# Reading a minibinder's interface with ComK

The starting design is a 67-residue minibinder modelled against the ComK protein of Aneurinibacillus, with one of its strands lying alongside a target strand. All structures and binding outcomes here are computational predictions, and none comes from an assay.

Target sequence: MTELLPKTKAVEMFMLYGHLFHPGQLQGRGEITVLYIGPEEYYTECTVTQFCKRLIRECHIDEELVRRFARETLGQRKHVPLILQRDFVLIPFGYPGFSNPYHRTVYACHSSVETYTVNSEDSLCTLVLRDRHTFELACSRRQLMRQLRNAEHVRNRYITRSRPPLN

Starting design: MVIRVDVDDDSATFYFEDGETVKLDLKEKTKRISDVESITVKDRGDHYRFVIHYKDGSPYLLVVPKN

Co-folded model of the target and the binder:
């Protein structure tokens, strides 16, 4: 299966060109993470929590410290954006279709979000991402806006505390 | 090509033109067949990609390898 990547390669490609990852299932094998990378979709055989942990490790940072930074910045304990690099912020959204608690989150790269739309009932938002990807979220506009604001707040604090880039 | 779909409370069975069948298990604790709005399928050559669209907007993606 051409779209099925080894975990190591999936992390490498996502670091370069990734936009979003979300839960899926490979029938007969188990849980997979679906990856929007460049203009394509790929799969890797792990939960979204496992994939997220691999990305954090690839960025050479400690998971506890990443989560603590977000919680302290926002004053909230759950559903916090994870900043892995200056322009690599993972925004969590609920994905309630799976029973496994480690396979219930969508992570979107903040920098990949171009715009969004909301349905007439204010119950479904569609993210419009780079490379023409779209993703439907079971949330209200208020919920989506809060997560986007939280990501921006975490990024702003990170930049404020970072060594300025050279000219 | 899908030529028939049999659906019940806990599963959906897709019948393909080449004689292959695929049974999807829909017995998730929080989701039922009555909560399904639509199911889409795309043939990727060496596998099928199913997306179950629940009425609450949550997609469930299932990859099914071909023989």
């Amino acid at each position: 299966m051409t779209e099925l990547l080894p975990k190591t390669k999936a992390v490498e490609m996502f670091m370069l060109y990734g936009h979003l990852f979300h839960p899926g299932q490979l029938q007969g094998r188990g849980e997979i993470t679906v990856l929007y990378i460049g203009p394509e979709e790929y799969y890797t055989e792990c939960t979204v929590t496992q994939f997220c942990k691999r990305l954090i490790r690839e960025c050479h940072i400690d998971e506890e410290l990443v989560r603590r930074f977000a919680r302290e910045t926002l004053g909230q304990r759950k559903h916090v954006p994870l900043i892995l690099q200056r322009d690599f912020v993972l925004i969590p959204f609920g994905y309630p279709g799976f029973s496994n608690p480690y396979h219930r989150t969508v992570y979107a790269c903040h920098s990949s979000v171009e715009t969004y739309t909301v349905n007439s009932e204010d119950s479904l938002c569609t993210l419009v991402l780079r490379d023409r990807h779209t993703f439907e979220l079971a949330c209200s506009r208020r919920q989506l806006m809060r997560q986007l604001r939280n990501a921006e707040h975490v990024r702003n604090r990170y930049i404020t505390r970072s060594r300025p880039p050279l000219n | 090509m899908v030529i028939r779909v049999d659906v019940d409370d806990d599963s959906a069975t897709f019948y393909f033109e080449d004689g292959e069948t695929v049974k999807l298990d829909l017995k998730e604790k929080t989701k039922r067949i009555s909560d399904v709005e639509s199911i889409t399928v795309k043939d990727r050559g060496d596998h099928y990609r199913f997306v179950i669209h629940y009425k609450d907007g949550s997609p469930y993606l299932l990859v099914v390898p071909k023989n």

In strand 6 of the binder, Leu61 and Val63 form backbone hydrogen bonds with the target's Gln25 and Gln27. Binder strand 5 and the loop before it face target Met1, Glu3, Glu41 and Tyr43, while the beginning of strand 6 meets the target loop around Pro96.

Each trial is compared with the working design, the best binder so far. Substitutions are always in the binder.

## Around the target's N-terminus

Problem 1. Binder Asp46 rests on target Met1 and hydrogen-bonds to the backbone of Met1 and Thr2, close to the like-charged Glu3. Suppose D46E were present. Would predicted binding be poorer?

Solution. Yes, poorer, and the working design stands. The variant has no reliable pose. Perhaps the longer acid brings its charge nearer target Glu3.

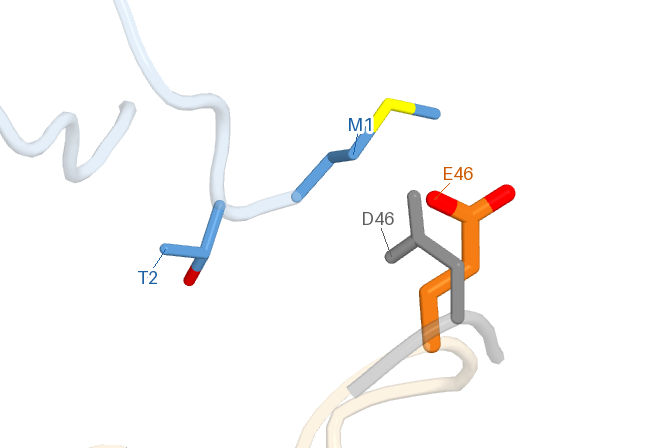
D46E beside target Met1 and Thr2, with the old side chain gray, the new one orange and target residues blue. Throughout, dashed lines are the polar contacts of just the one model drawn; the description keeps to bonds found in a majority of the models.

Problem 2. Binder His47 touches target Met1 and Tyr43, Arg49 forms a salt bridge with Glu41, and Tyr60 lies against Phe98. A colleague expects H47R/R49F/Y60F to bind more poorly. Do the predictions agree?

Solution. Yes, far more poorly, so it is dropped. No dependable pose emerges. Phenylalanine cannot replace the salt bridge, a plausible cause, though the substitutions are not separated.

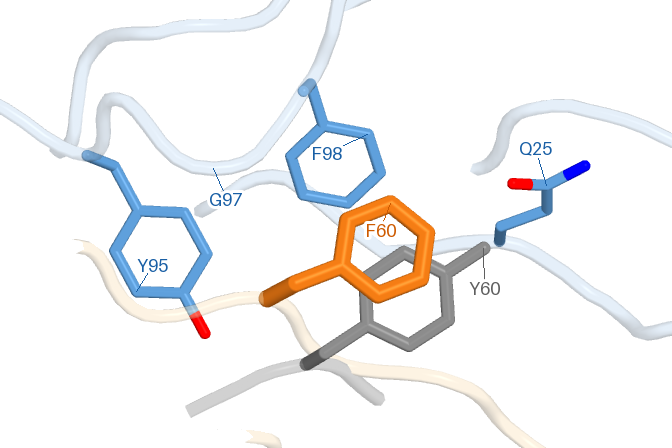
Y60F with target Gln25, Tyr95, Gly97 and Phe98.

Problem 3. Binder Val22 has no lasting target contact, Arg44 pairs with target Glu3, and Asp46 holds the N-terminal backbone. Up, down or flat: predicted binding after V22E/R44K/D46N?

Solution. Down, by a large margin, and nothing is kept. With an uncertain pose and several changes at once, the cause remains open.

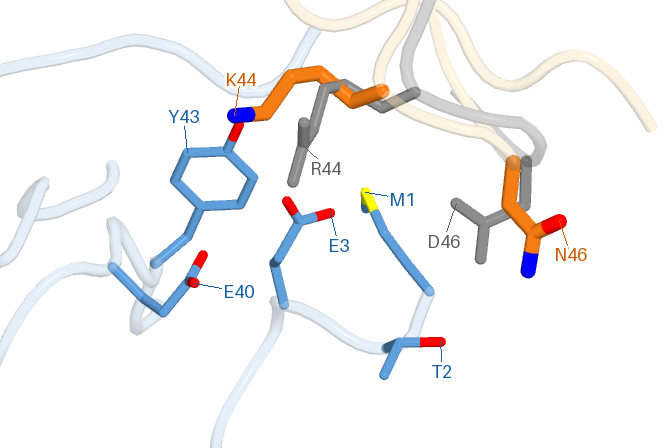
D46N and R44K, laid onto the earlier design's pose, near target Met1, Thr2, Glu3 and Tyr43.

## The paired strands and neighboring loops

Problem 4. Binder Leu62 lies against target Gln25 and Gln27. True or false: L62I strengthens predicted binding.

Solution. True, and L62I enters the working design. Ile62 only grazes those glutamines, and binder Ser58 loses target Pro96, so contacts do not explain the gain. Isoleucine, branched at its beta carbon, favors strands and may steady the pairing.

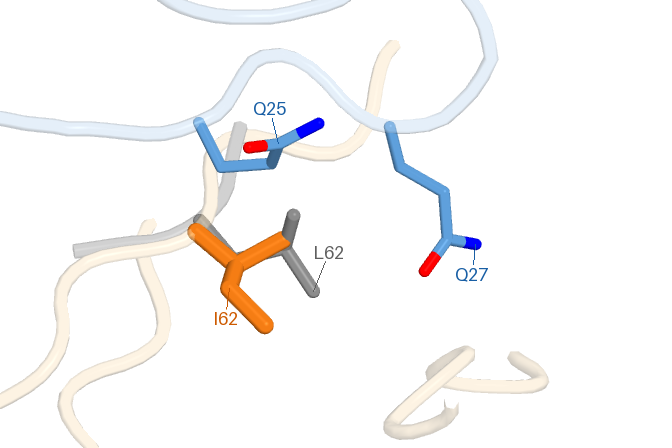
L62I beside target Gln25 and Gln27.

Problem 5. Lys29, in a binder loop, has no steady partner on the target. Suppose it were replaced, as K29Q. Would the modelled binder be poorer?

Solution. No, better, and K29Q is carried forward. Gln29 settles against target Phe98. Binder Pro59 and Tyr60 gain contact with target Tyr95, and Pro65 with Met1, although Thr30 loses Ser99 and His47 its hydrogen bond to Tyr43. A neutral side chain may sit more easily by this aromatic surface.

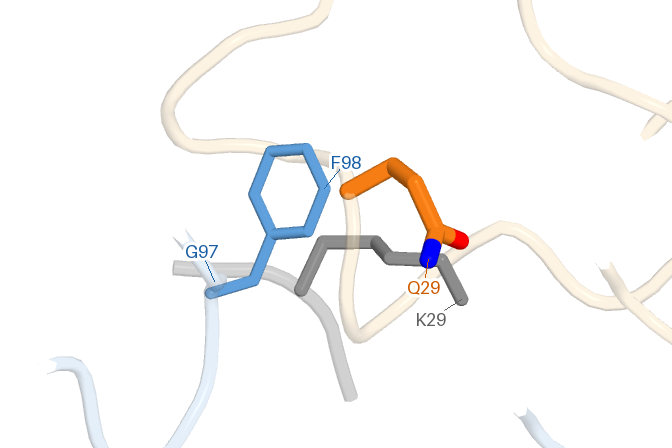
K29Q with target Gly97 and Phe98.

Problem 6. Binder Gly57 just brushes target Leu124 and Ala138. Is a colleague right to expect weaker binding from G57K?

Solution. No, predicted binding is comparable, and Gly57 stays. Lys57 reaches target Pro96 while binder Asp25 stops packing against Gln27, possibly an even trade.

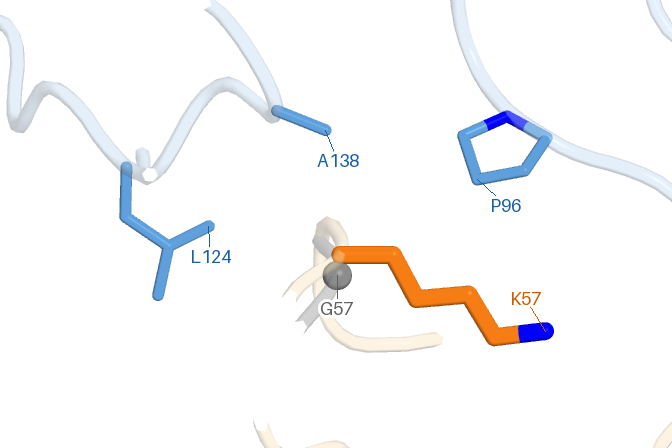
G57K among target Pro96, Leu124 and Ala138.

Problem 7. Binder Asp25 rests against target Gln27 and shares a hydrogen bond with it involving the backbone. Does computed binding go up, go down or stay flat with D25N?

Solution. It goes down, so Asp25 remains. Asn25 keeps the hydrogen bond but not the packing. Binder Gln29 leaves target Phe98, while His47 regains its bond to Tyr43. The charge may help position the nearby binder loop.

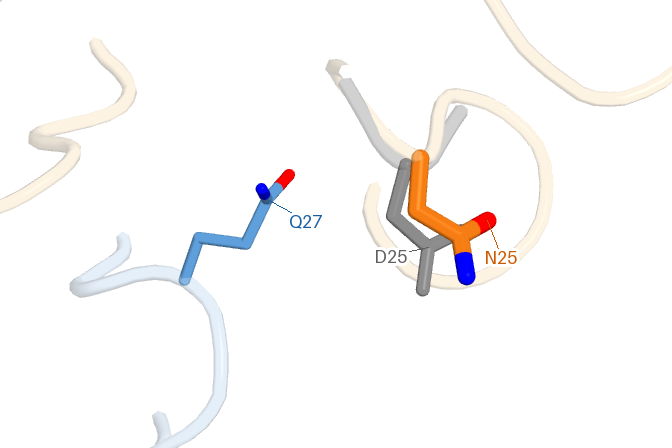
D25N next to target Gln27.

Problem 8. Binder Pro65 sits on target Met1 and Leu26. True or false: P65E is predicted to improve binding.

Solution. False; it is essentially unchanged, and Pro65 stays. Glu65 keeps both contacts and adds a salt bridge to target Arg29, but binder Val63 loses target Ile32. A salt bridge near the chain end may gain little over contact with water.

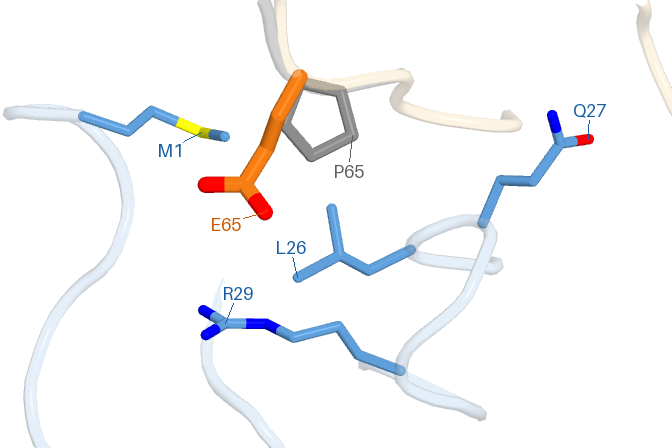
P65E with target Met1, Leu26, Gln27 and Arg29.

Problem 9. Binder Gln29 lies against target Phe98. Suppose Q29N shortened it. Would predicted binding suffer?

Solution. No, it is about as good as before, and Gln29 is retained. Asn29 instead touches target Gln25 and hydrogen-bonds to Gln27. Binder Glu28 gains a bond to the backbone of target Gly28, while Asp25 and Pro65 lose some packing. Either amide seems able to find partners here.

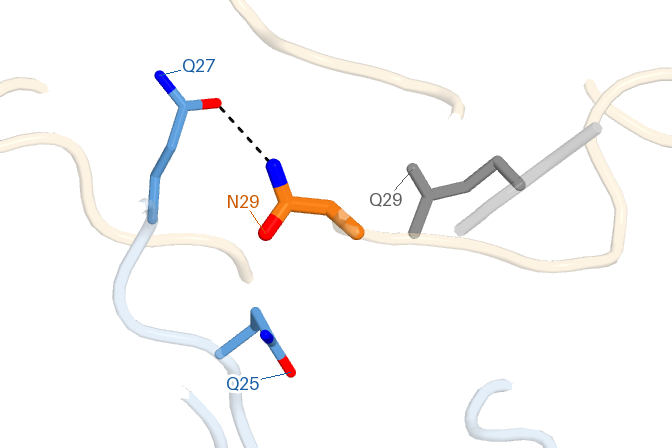
Q29N near target Gln25 and Gln27, with the old binder laid onto the new pose.

## The acidic patch and the Phe98 loop

Problem 10. Binder Glu28 skims target Phe98 and Ser99, Asp46 contacts Met1 and Thr2, and His47 lies on Met1 and Tyr43. A colleague thinks E28L/D46Q/H47Y binds more poorly. Does the model support that?

Solution. No, the two are comparable, and the working design holds. Leu28 finds no steady partner, Gln46 preserves the Met1 and Thr2 contacts, and Tyr47 adds packing on target Glu3 and a hydrogen bond to Tyr43. Gln46 is as long as glutamate, so length alone probably does not explain D46E.

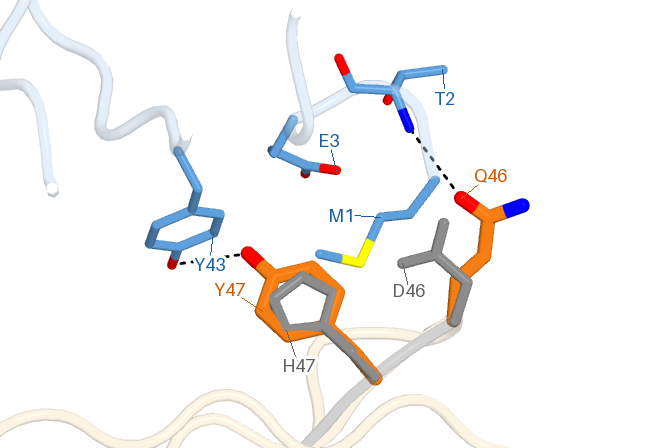
H47Y and D46Q with target Met1, Thr2, Glu3 and Tyr43.

Problem 11. Binder Glu28 is barely engaged, Arg32 rests on target Phe98, and Val64 on Gln27. Up, down or flat: modelled binding after E28L/R32D/V64Y?

Solution. Down, and the set is discarded. Tyr64 still touches target Gln27, but Leu28 and Asp32 have no steady contacts, and binder Lys23 and Asp25 lose their hydrogen bonds to Gln27. These losses may account for the drop, though no single substitution can be blamed.

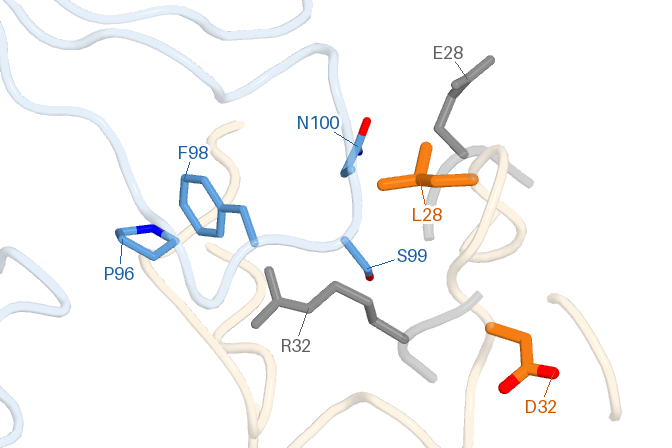
E28L and R32D near target Pro96, Phe98, Ser99 and Asn100.

Problem 12. Binder Lys31 grazes target Phe98. Arg44 now pairs with target Glu3 and Glu41 and hydrogen-bonds to Tyr43, while Arg49 also pairs with Glu41. True or false: K31A/R44Y/R49K strengthens computed binding.

Solution. False; it becomes far weaker, with no trustworthy pose, and the working design stands. Both arginines leave the acidic patch together, and lysine may be a poor stand-in for arginine's broad, hydrogen-bonding tip.

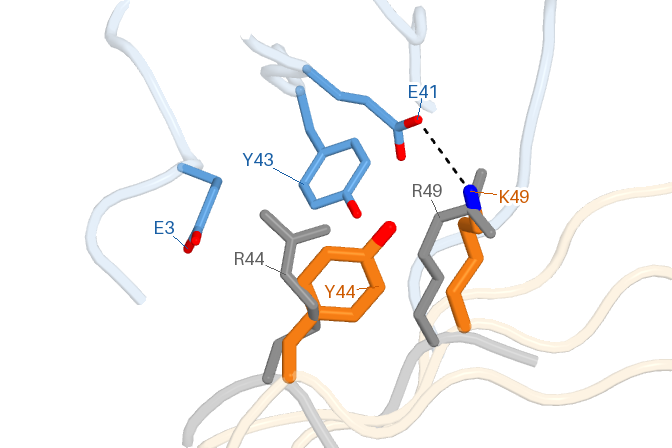
R49K and R44Y facing target Glu3, Glu41 and Tyr43.

Problem 13. Binder His47 touches target Met1 and Tyr43, and His53 has no regular partner. Tyr60 lies on target Gly24, Gln25 and Tyr95, hydrogen-bonding to Gln25. Suppose H47F/H53R/Y60Q were present. Would the binder be predicted to do worse?

Solution. No, better, and all three join the working design. Phe47 covers target Met1, Glu3 and Tyr43, Arg53 forms a salt bridge with Glu136, and Gln60 only brushes Gln25. Binder Pro59, Leu61 and Ile62 gain packing, while Asp25, Gln29 and Arg44 lose contacts. The new charge pair and nonpolar ring are plausible contributors, but the credit belongs to the set.

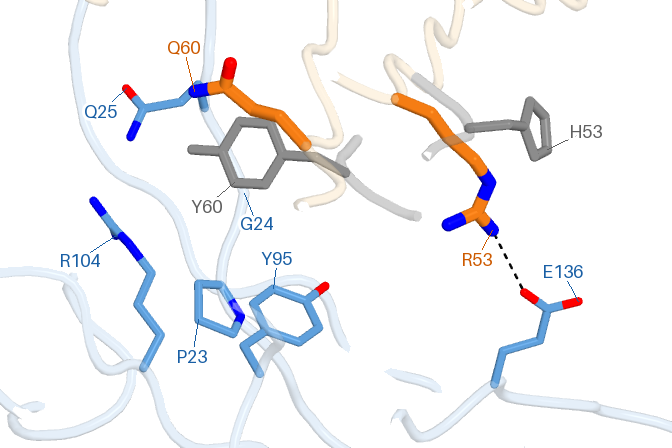
Y60Q and H53R with target Gly24, Gln25, Tyr95, Arg104 and Glu136.

Problem 14. Binder Arg49 lies against target Glu41 and forms a salt bridge with it. A colleague expects R49L to weaken binding. What is your opinion?

Solution. Your colleague is right: predicted binding is far weaker, so Arg49 stays. Leu49 hardly reaches target Glu41 or Tyr43. Binder Ile62 also loses Gln25, though Gln60 gains Phe98. This lone substitution suggests the salt bridge matters, consistent with the large drops in the sets containing R49F and R49K.

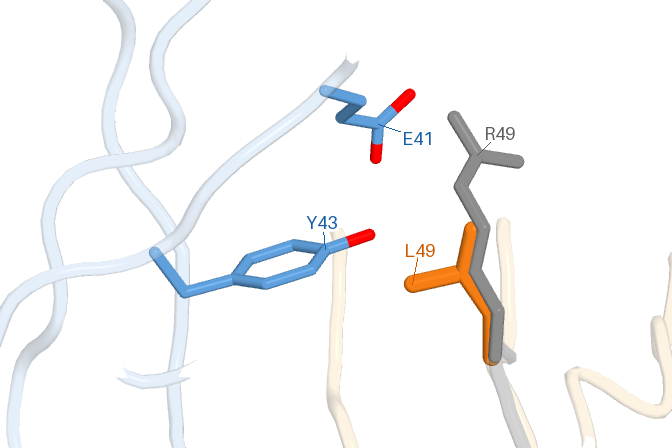
R49L beside target Glu41 and Tyr43.

## Along strand 6 and its flanks

Problem 15. Binder Leu24 skims target Gln27, Gln29 now touches Gln25, and Ile62 rests on both. Up, down or flat: predicted binding after L24T/Q29L/I62H?

Solution. Sharply down, and none is kept. No pose can be trusted. Polar replacements at binder positions 24 and 62 might unsettle the strands, but this is untested individually.

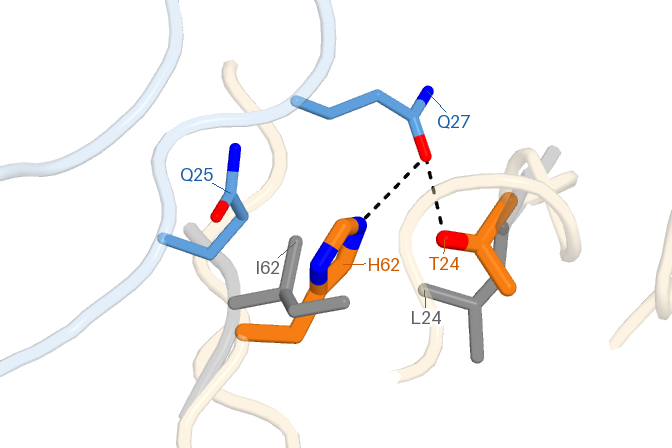
I62H and L24T near target Gln25 and Gln27.

Problem 16. Binder Pro59 sits against target Pro96. True or false: P59Y improves modelled binding.

Solution. False; it is far weaker, and P59Y is dropped. Yet Tyr59 touches target Tyr95, Pro96 and Gly97 and makes a backbone hydrogen bond with Phe98. Binder Phe47 and Gln60 also gain contacts, while Leu61 loses target His22. The bulky ring may displace the strand, but the contacts hardly explain so large a fall.

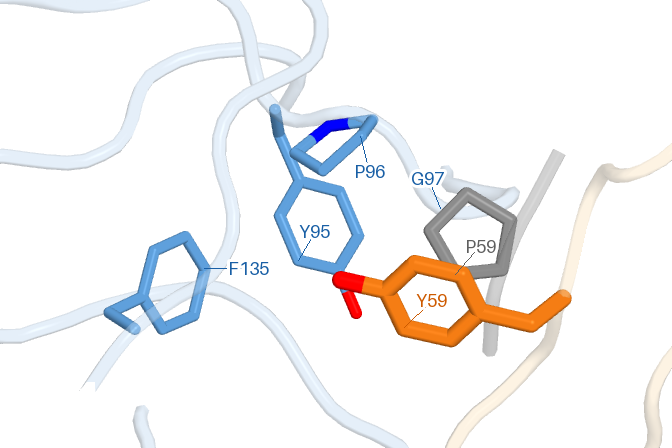
P59Y with target Tyr95, Pro96, Gly97 and Phe135.

Problem 17. Binder Glu28 now just reaches target Gly28. Suppose E28Y were introduced. Would computed binding be poorer?

Solution. Yes, and Glu28 remains. Tyr28 lies on target Gln25, and binder Asp25 and Thr30 gain contacts. However, binder Arg49, Pro59 and Ile62 lose packing on Glu41, Pro96 and Gln27, respectively. Accommodating the ring may pull the binder off its other supports.

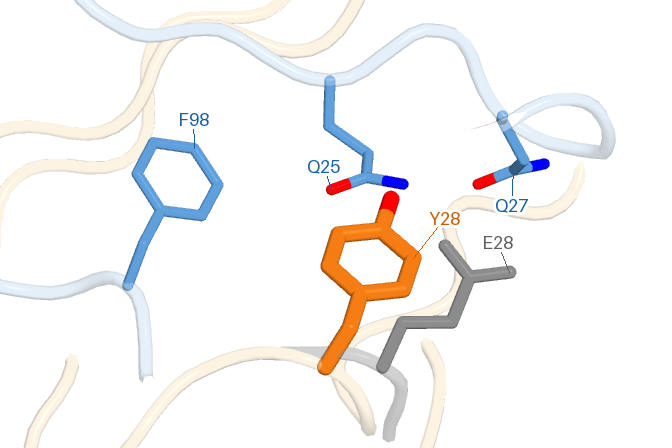
E28Y near target Gln25, Gln27 and Phe98, with the old binder laid onto the new pose.

Problem 18. Binder Asp46 contacts target Met1 and Thr2, and Val64 touches Gln27. Val63 nestles among target Met1, Leu26 and Tyr43 while pairing with the Gln25 and Gln27 backbone. Is a colleague right that D46W/V63F/V64T should bind more poorly?

Solution. Yes, the prediction is far poorer, so the set is discarded. The pose is unresolved. Large rings may crowd sites that held small residues, though their effects cannot be separated.

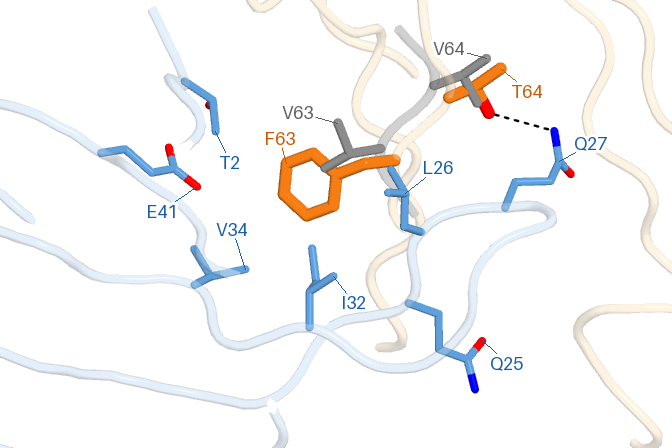
V63F and V64T with target Gln25, Leu26, Gln27, Ile32 and Val34.

Problem 19. Binder Arg44 pairs with target Glu41, Ser58 grazes Pro96, and Pro59 rests on it. Up, down or flat: predicted binding after R44K/S58A/P59V?

Solution. Up, and all three are kept. Lys44 has no steady contact, Ala58 lies against target Gly97 and Phe98, and Val59 keeps the Pro96 packing while adding a backbone hydrogen bond to it. Valine supplies the backbone NH that proline lacks without tyrosine's bulk, which may help, although no substitution is isolated.

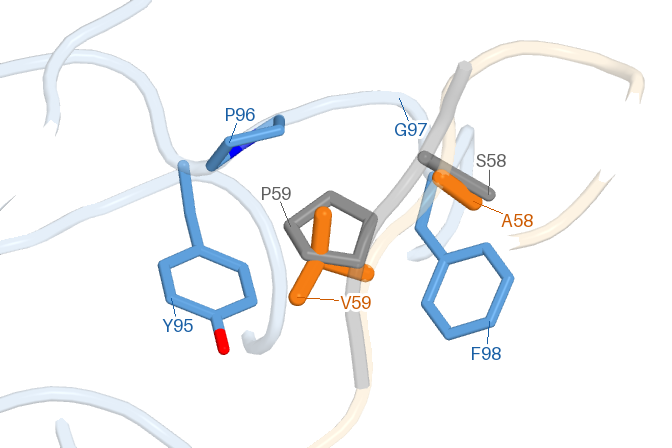
P59V and S58A with target Tyr95, Pro96, Gly97 and Phe98.

## The resulting interface

The best design overall carries K29Q/R44K/H47F/H53R/S58A/P59V/Y60Q/L62I. It is predicted to bind far better than the starting design, with a confidently modelled interface.

Final design: MVIRVDVDDDSATFYFEDGETVKLDLKEQTKRISDVESITVKDKGDFYRFVIRYKDGAVQLIVVPKN

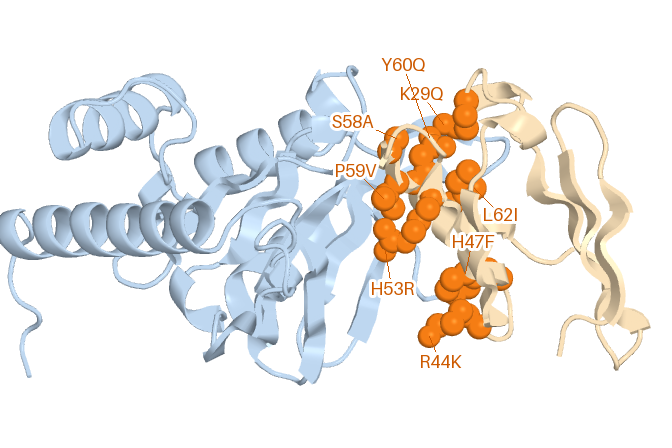
The final complex, with the target pale blue, the binder pale orange and side chains that differ from the start shown as orange spheres.

The predictions favor an intact strand pairing with target Gln25 and Gln27, lined with aliphatic side chains. Binder Leu61 covers target His22 and Val34, and Val63 fits among Met1, Leu26, Ile32 and Tyr43. Isoleucine does better than leucine at position 62, with Asp25 and a neutral amide at 29 alongside.

They also favor arginine at binder position 49, opposite target Glu41, whereas Arg44 appears dispensable. Asp46 and an aromatic residue at 47 suit the target's N-terminus. Arg53 facing target Glu136, and compact Ala58 and Val59 against the Pro96 to Phe98 loop, belong to improved sets, though their individual worth is unknown.

The predictions argue against replacing binder Arg49, and against glutamate at 46, asparagine at 25, tyrosine at 28 or 59 and, less certainly, large rings at 46 and 63. Extra contacts alone do not ensure better predicted binding, and they seem most useful when the strand pairing and the Glu41 salt bridge stay undisturbed.